Q: What is the starting design, and how does it sit on its target?

A: It is an antibody Fv against a DUF6950 domain-containing protein from Salipiger marinus. All structures and binding outcomes here are computational predictions, not measurements.

Target: MSPAEVLRVADVIFSAPPPRGWLDCALAVDQVLRALTGRSALGDLAGAYATPAQARRLIRRGGGAVLFRAGVMRAGMVPCGPVPGAVGFTPEGRWGFAVAICAGPGVWLVPVHRGFAVRPDMDSCWRFAEWA

Starting design: VH: QVQLQQSDAELVKPGASVKISCKASGYPFKYFPTHWAKQKPEQGLEWIGYIIAKEGDTKYNEKFKGKATLTADKSSSTAYMQLNSLTSEDSAVYFCKRGATDHWGQGTTLTVSS VL: DIQMTQSPASLSVSVGETVTITCRASENIKSYLAWYQQKQGKSPQLLVYAASNLADGVPSRFSGSGSGTQYSLKINSLQSEDFGSYYCQHNKRTPYTFGGGTRLEIK

Computed backbone of the complex, before any changes:
Amino acid sequence: MSPAEVLRVADVIFSAPPPRGWLDCALAVDQVLRALTGRSALGDLAGAYATPAQARRLIRRGGGAVLFRAGVMRAGMVPCGPVPGAVGFTPEGRWGFAVAICAGPGVWLVPVHRGFAVRPDMDSCWRFAEWA
Amino acid sequence: QVQLQQSDAELVKPGASVKISCKASGYPFKYFPTHWAKQKPEQGLEWIGYIIAKEGDTKYNEKFKGKATLTADKSSSTAYMQLNSLTSEDSAVYFCKRGATDHWGQGTTLTVSS
Amino acid sequence: DIQMTQSPASLSVSVGETVTITCRASENIKSYLAWYQQKQGKSPQLLVYAASNLADGVPSRFSGSGSGTQYSLKINSLQSEDFGSYYCQHNKRTPYTFGGGTRLEIK
Repeated sequence: MSPAEVLRVADVIFSAPPPRGWLDCALAVDQVLRALTGRSALGDLAGAYATPAQARRLIRRGGGAVLFRAGVMRAGMVPCGPVPGAVGFTPEGRWGFAVAICAGPGVWLVPVHRGFAVRPDMDSCWRFAEWA
Repeated sequence: QVQLQQSDAELVKPGASVKISCKASGYPFKYFPTHWAKQKPEQGLEWIGYIIAKEGDTKYNEKFKGKATLTADKSSSTAYMQLNSLTSEDSAVYFCKRGATDHWGQGTTLTVSS
Repeated sequence: DIQMTQSPASLSVSVGETVTITCRASENIKSYLAWYQQKQGKSPQLLVYAASNLADGVPSRFSGSGSGTQYSLKINSLQSEDFGSYYCQHNKRTPYTFGGGTRLEIK
């Protein structure tokens, strides 16, 4: 997959109204990942919360880093350098963390309300192994 | 096709300022960070900073804070680096570079001479 | 700041030899590493991104490897056009520092 393809898919998905009525960054990134690969990293965890308060409680109890790692490992993803279609995590942001989809080295797309911001790096990076 | 075209070589006096341009074409400029690097013949490459035109976000190597100022114009797809209070230590080739891929500008030679 | 220690600083080799250039990071950079080739008087050109991915148009005699803090660029069966300087750069977090460079010369 190419940087242009990732940007195109992410622009469509991140600009759409949030499906839960509020910005769920993990769900938004997972929607892009599913559109690009046909596979999900979030899986059944999407059903473990429905509101911002429920999500905040999960993050407070488990920690954002732990929840992210558990999700990518459950999905069978592996650590990697930044390549198009990889997912990333960083332990900073309004919720104590942020997640993103990689368009290419140095270009991380972080969902915001009805769009995305660009970051040049993330703390960790993961992809599905068959996309090596 | 992706291109980064830099402005011409500059010969300037100490204490002056210069503004080097980097015109991008062939890609969605506002989404890709534009990086700047300095190269002296005997000292290799130094990273100066980046700008992301979409939001105007910048980051600088601490060594170049106060020396370099990065700006961008989305409408012309052009990034700029201004270098202030020039000394002979600023004589170098300066490159711009697109962050997600490998496209470098051709370089701009700056000579600071009294 | 993440320090990049590149070695060797220079190498004198013959066409057909195999060359290995290394970069060591002062902390885990998780494969957030690129390798560049620079011919004299020209801009750097990307060889490898994300530690091991060859850039488009780069000959297969080039390969990148490593993880964590240790990374290598390997050139099998060196060709005369492979002369120049080689640099690594991490993009883990700012500042995105370069290695000190390796000058590759024909013997």

Numbering runs sequentially along each chain, not by an antibody scheme. Heavy-chain Y31 and F32 lie against the target's L7, on a helix, while heavy-chain Y50, I52 and K54 follow the target from F116 to P120. The light chain meets the target's P82 and P105 loops and the stretch from D121 to D123.

Q: What does heavy-chain F32Y do? This CDR-H1 phenylalanine rests on the target's L7 and V107.

A: The change is favored by the calculation and becomes the baseline. Tyrosine keeps the V107 contact, though not L7, and heavy-chain E55 now touches the target's A117 and hydrogen-bonds to the V118 backbone. The ring probably preserves hydrophobic packing while the neighboring loop settles closer.

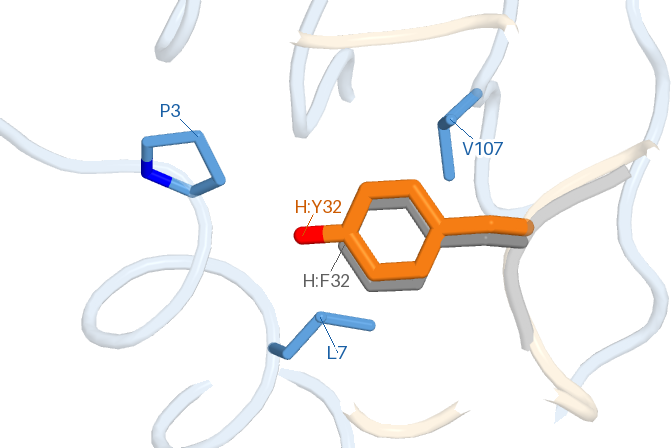
Heavy-chain F32Y by target P3, L7 and V107, with the old side chain gray, the new one orange and target residues blue. Here and below, any dashes link polar atoms that lie close in one sampled model; the text follows the consensus of the predictions, so the two can differ.

Q: How about light-chain K30R with Y49G? K30, in CDR-L1, hydrogen-bonds to the target's D123 backbone, and Y49, in the framework, lies on its P105.

A: The modelled interaction gets much weaker. Arginine only grazes the target's C80, D123 and S124, and glycine makes no lasting contact. Heavy-chain E55 loses its hold, and light-chain A50 leaves the target's P82. Removing the ring plausibly leaves a gap, but either change could be responsible.

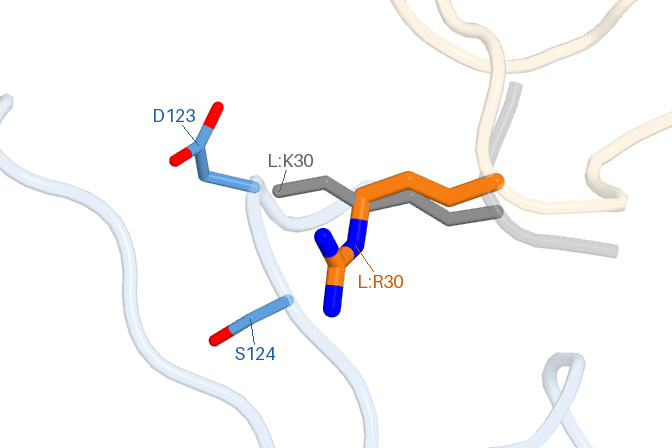
Light-chain K30R by target D123 and S124.

Q: And heavy-chain I52S with light-chain A50G? I52, in CDR-H2, sits on the target's V118, and A50, in CDR-L2, on G81 and P82.

A: The pair is strongly disfavored by the calculation, and no reliable binding arrangement emerges. Both changes remove nonpolar surface from hydrophobic contacts, a likely cost, though their shares cannot be separated.

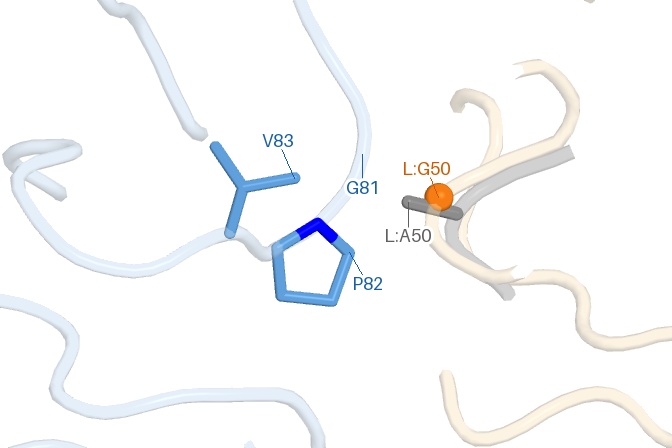
Light-chain A50G by target G81, P82 and V83.

Q: What happens with light-chain Y49W alone, where tyrosine covers the target's P105?

A: It is predicted to destabilize the complex greatly, leaving the placement of the antibody uncertain. Aromatic rings often stack well on proline, but the larger indole may not fit here.

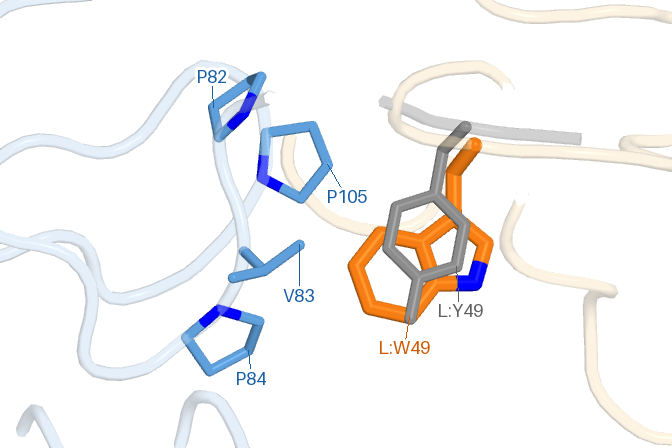
Light-chain Y49W by target P82, V83, P84 and P105.

Q: What about light-chain Y96T? This CDR-L3 tyrosine touches the target's P120 and D121 and hydrogen-bonds to D121.

A: The calculation strongly disfavors it and gives no trustworthy pose. Threonine also has a hydroxyl, but is probably too short to reach the aspartate or cover the proline.

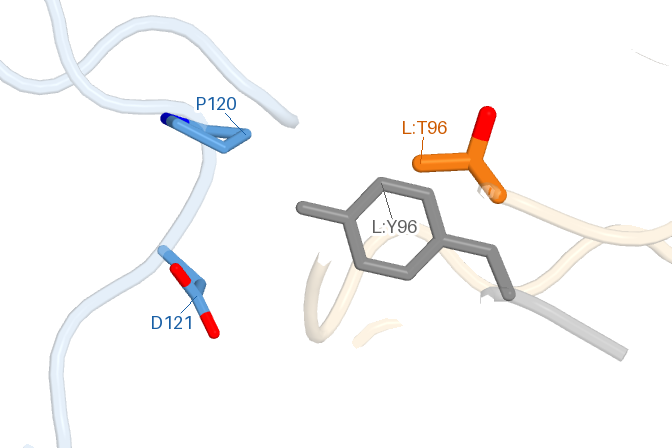
Light-chain Y96T by target P120 and D121.

Q: How does light-chain Y49L fare, putting leucine in place of the ring on the target's P105?

A: Again the modelled interaction is far weaker, with no dependable structure. Since leucine, tryptophan and the glycine-containing mutant all lose, this site seems to need tyrosine's particular size and flat shape.

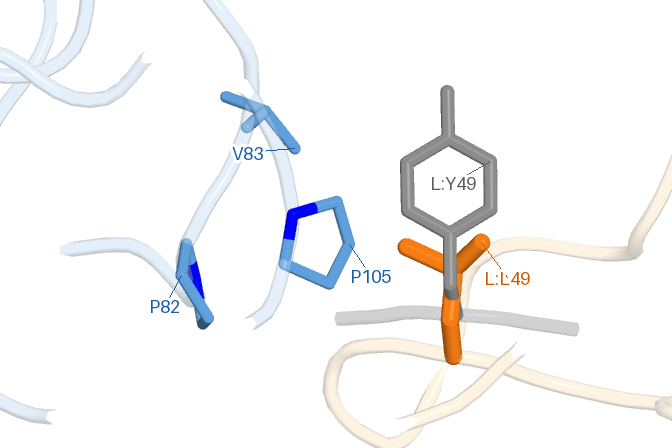
Light-chain Y49L by target P82, V83 and P105.

Q: What of heavy-chain Y32Q, where the baseline's tyrosine leans on the target's V107?

A: A large destabilization is predicted, and the complex has no well-defined arrangement. Phenylalanine and tyrosine both offer a broad nonpolar face that a flexible, polar glutamine presumably cannot replace.

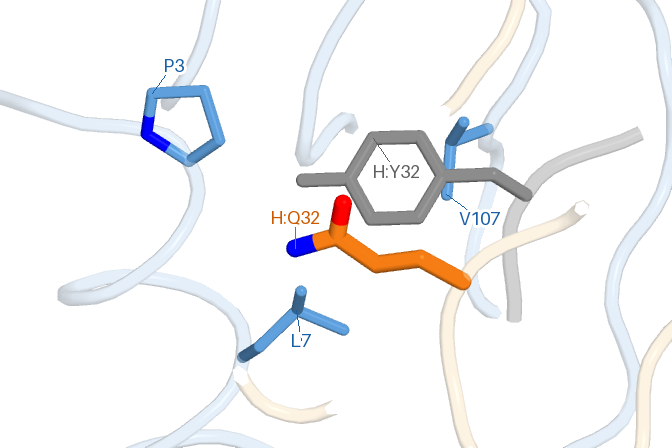
Heavy-chain Y32Q by target P3, L7 and V107.

Q: And heavy-chain Y31K? That CDR-H1 tyrosine lies against the target's L7 and F116.

A: This mutant is heavily disfavored by the calculation, with no reliable pose to inspect. Placing a positive charge against two hydrophobic side chains may be the problem.

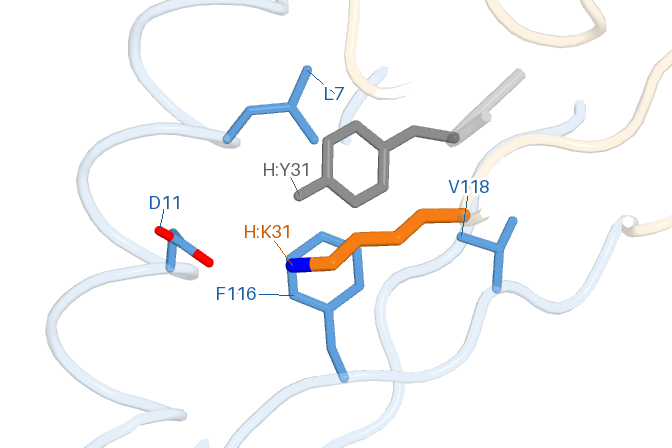
Heavy-chain Y31K by target L7, D11, F116 and V118.

Q: What does heavy-chain E55Q do? This CDR-H2 glutamate touches the target's A117 and hydrogen-bonds to the V118 backbone.

A: The modelled interaction gets much stronger, and the change joins F32Y in the baseline. Glutamine keeps both contacts and also packs against V118. A neutral amide probably costs less to strip of water beside this nonpolar strand, and unlike a carboxylate it can both donate and accept hydrogen bonds.

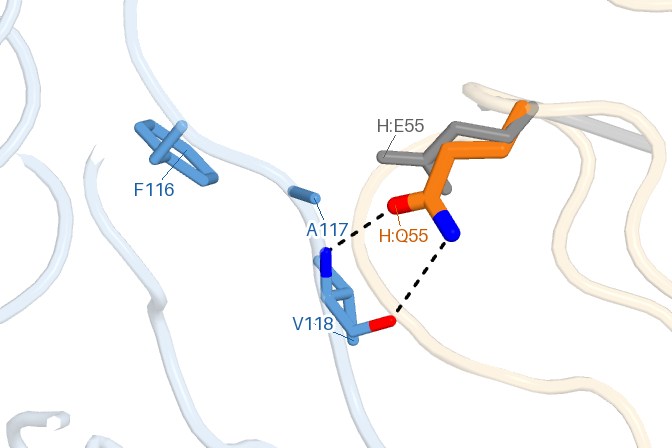
Heavy-chain E55Q by target F116, A117 and V118.

Q: How about light-chain K92R? The CDR-L3 lysine forms a salt bridge with the target's D123.

A: It is predicted to destabilize the complex and is not kept. Arginine retains the bridge, packs on D123 and hydrogen-bonds to the target's backbone at M122 and D123. However, light-chain K30 loses its own bridge to D123, and light-chain Y32 stops packing on M122. The bulkier side chain may crowd these neighbors.

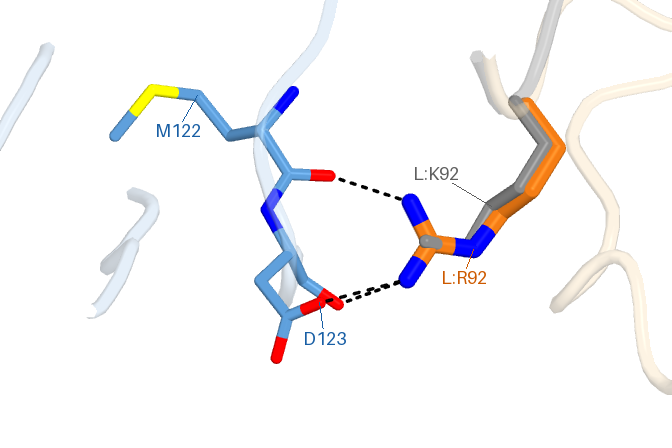
Light-chain K92R by target M122 and D123.

Q: What if light-chain K92R comes with light-chain Y32N? K92 pairs with the target's D123, while Y32, in CDR-L1, touches P82, M122 and C125 and hydrogen-bonds to the M122 backbone.

A: The calculation favors the combination, and both changes enter the baseline. Asparagine touches only P82. Arginine packs on D123, keeps the salt bridge and hydrogen-bonds to the M122 backbone. Since K92R alone is disfavored, the smaller residue at 32 appears to matter, perhaps by relieving crowding.

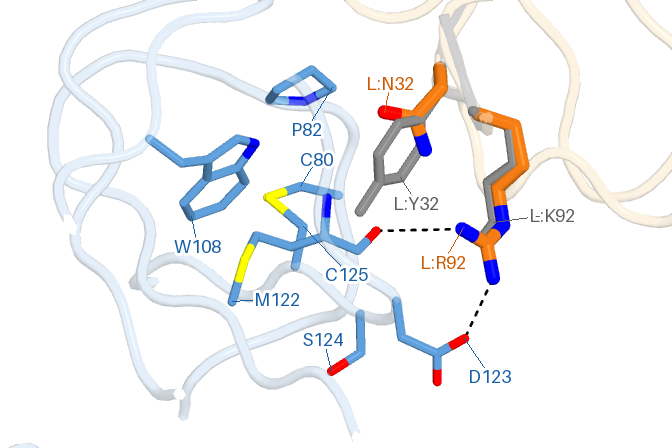
Light-chain Y32N and K92R by target C80, P82, W108, M122, D123, S124 and C125.

Q: What follows from the reversal, light-chain R92K, given arginine's contacts with the target's M122 and D123?

A: The modelled interaction stays about the same, so the baseline keeps arginine. Lysine also forms the salt bridge, and hydrogen-bonds to the D123 backbone instead. With either residue serving beside N32, the preceding gain points to Y32N, even though asparagine makes fewer contacts than tyrosine.

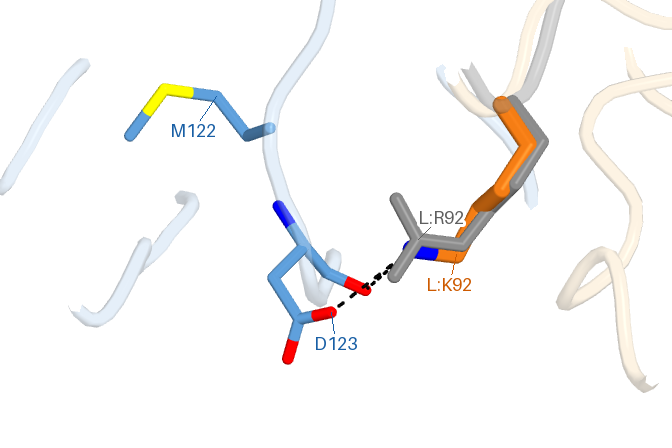
Light-chain R92K by target M122 and D123.

Q: And light-chain T94D? This CDR-L3 threonine only brushes the target's D121.

A: The calculation is essentially indifferent, and the baseline stands. Aspartate makes equally little contact, so its charge is probably too far out to repel D121 appreciably.

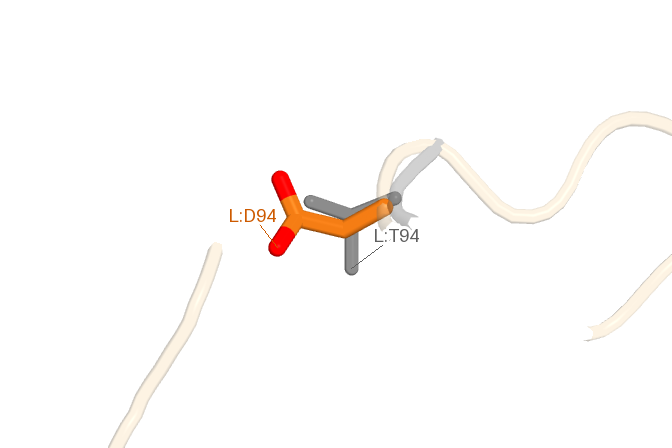
Light-chain T94D, with no target residue near enough to draw.

Q: What about heavy-chain Y31N with light-chain R92H? Y31 rests on the target's L7 and F116, and R92 engages M122 and D123.

A: Predicted stability is roughly unchanged, and neither change is adopted. Asparagine still touches L7 and F116. Histidine packs on D123 without the salt bridge or backbone hydrogen bond, and heavy-chain K54 loses its bond to the target's F116 backbone. The contacts do not explain why these losses cost so little, and the two changes could offset each other.

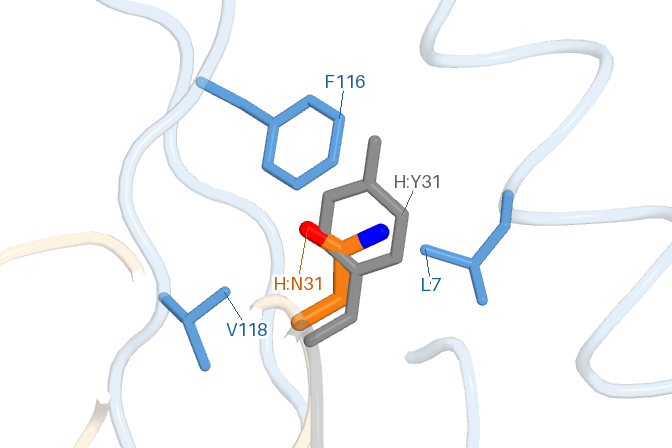
Heavy-chain Y31N by target L7, F116 and V118.

Q: Which design comes out best overall?

A: The one carrying heavy-chain F32Y and E55Q with light-chain Y32N and K92R. The calculation strongly favors it over the start, and its interface is predicted with confidence.

Final design: VH: QVQLQQSDAELVKPGASVKISCKASGYPFKYYPTHWAKQKPEQGLEWIGYIIAKQGDTKYNEKFKGKATLTADKSSSTAYMQLNSLTSEDSAVYFCKRGATDHWGQGTTLTVSS VL: DIQMTQSPASLSVSVGETVTITCRASENIKSNLAWYQQKQGKSPQLLVYAASNLADGVPSRFSGSGSGTQYSLKINSLQSEDFGSYYCQHNRRTPYTFGGGTRLEIK

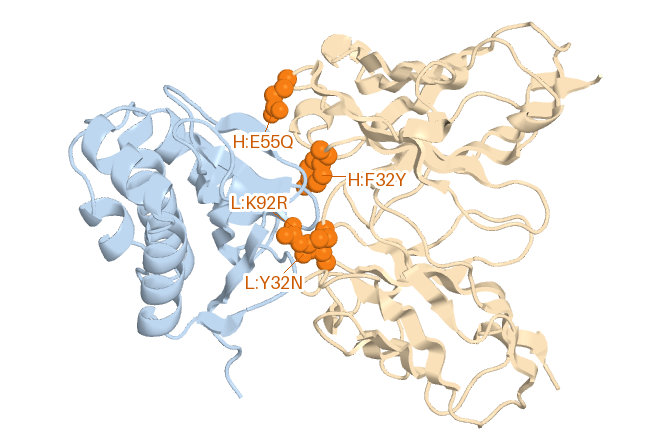
The whole final complex, with the target pale blue, the binder pale orange and side chains that differ from the start as orange spheres.

Q: What does this target want from a binder?

A: The predictions favor an aromatic ring at heavy-chain 32, preferably tyrosine, against the target's L7 and V107, and a neutral amide at heavy-chain 55 along A117 and V118. They favor light-chain tyrosines at 49, on the target's P105, and at 96, reaching D121, with the smaller asparagine at light-chain 32 beside P82.

Heavy-chain I52 and light-chain A50 and K30 look worth keeping, although each is changed only as part of a pair. Beside light-chain N32, position 92 takes lysine or arginine against the target's D123, and possibly histidine. Light-chain 94 tolerates aspartate, and heavy-chain 31 may accept asparagine.

The calculations argue against charge at heavy-chain 31 or 55, at least as lysine and glutamate respectively, against glutamine at heavy-chain 32, against replacing light-chain Y49 or shortening Y96, and against light-chain R92 next to a bulky light-chain Y32.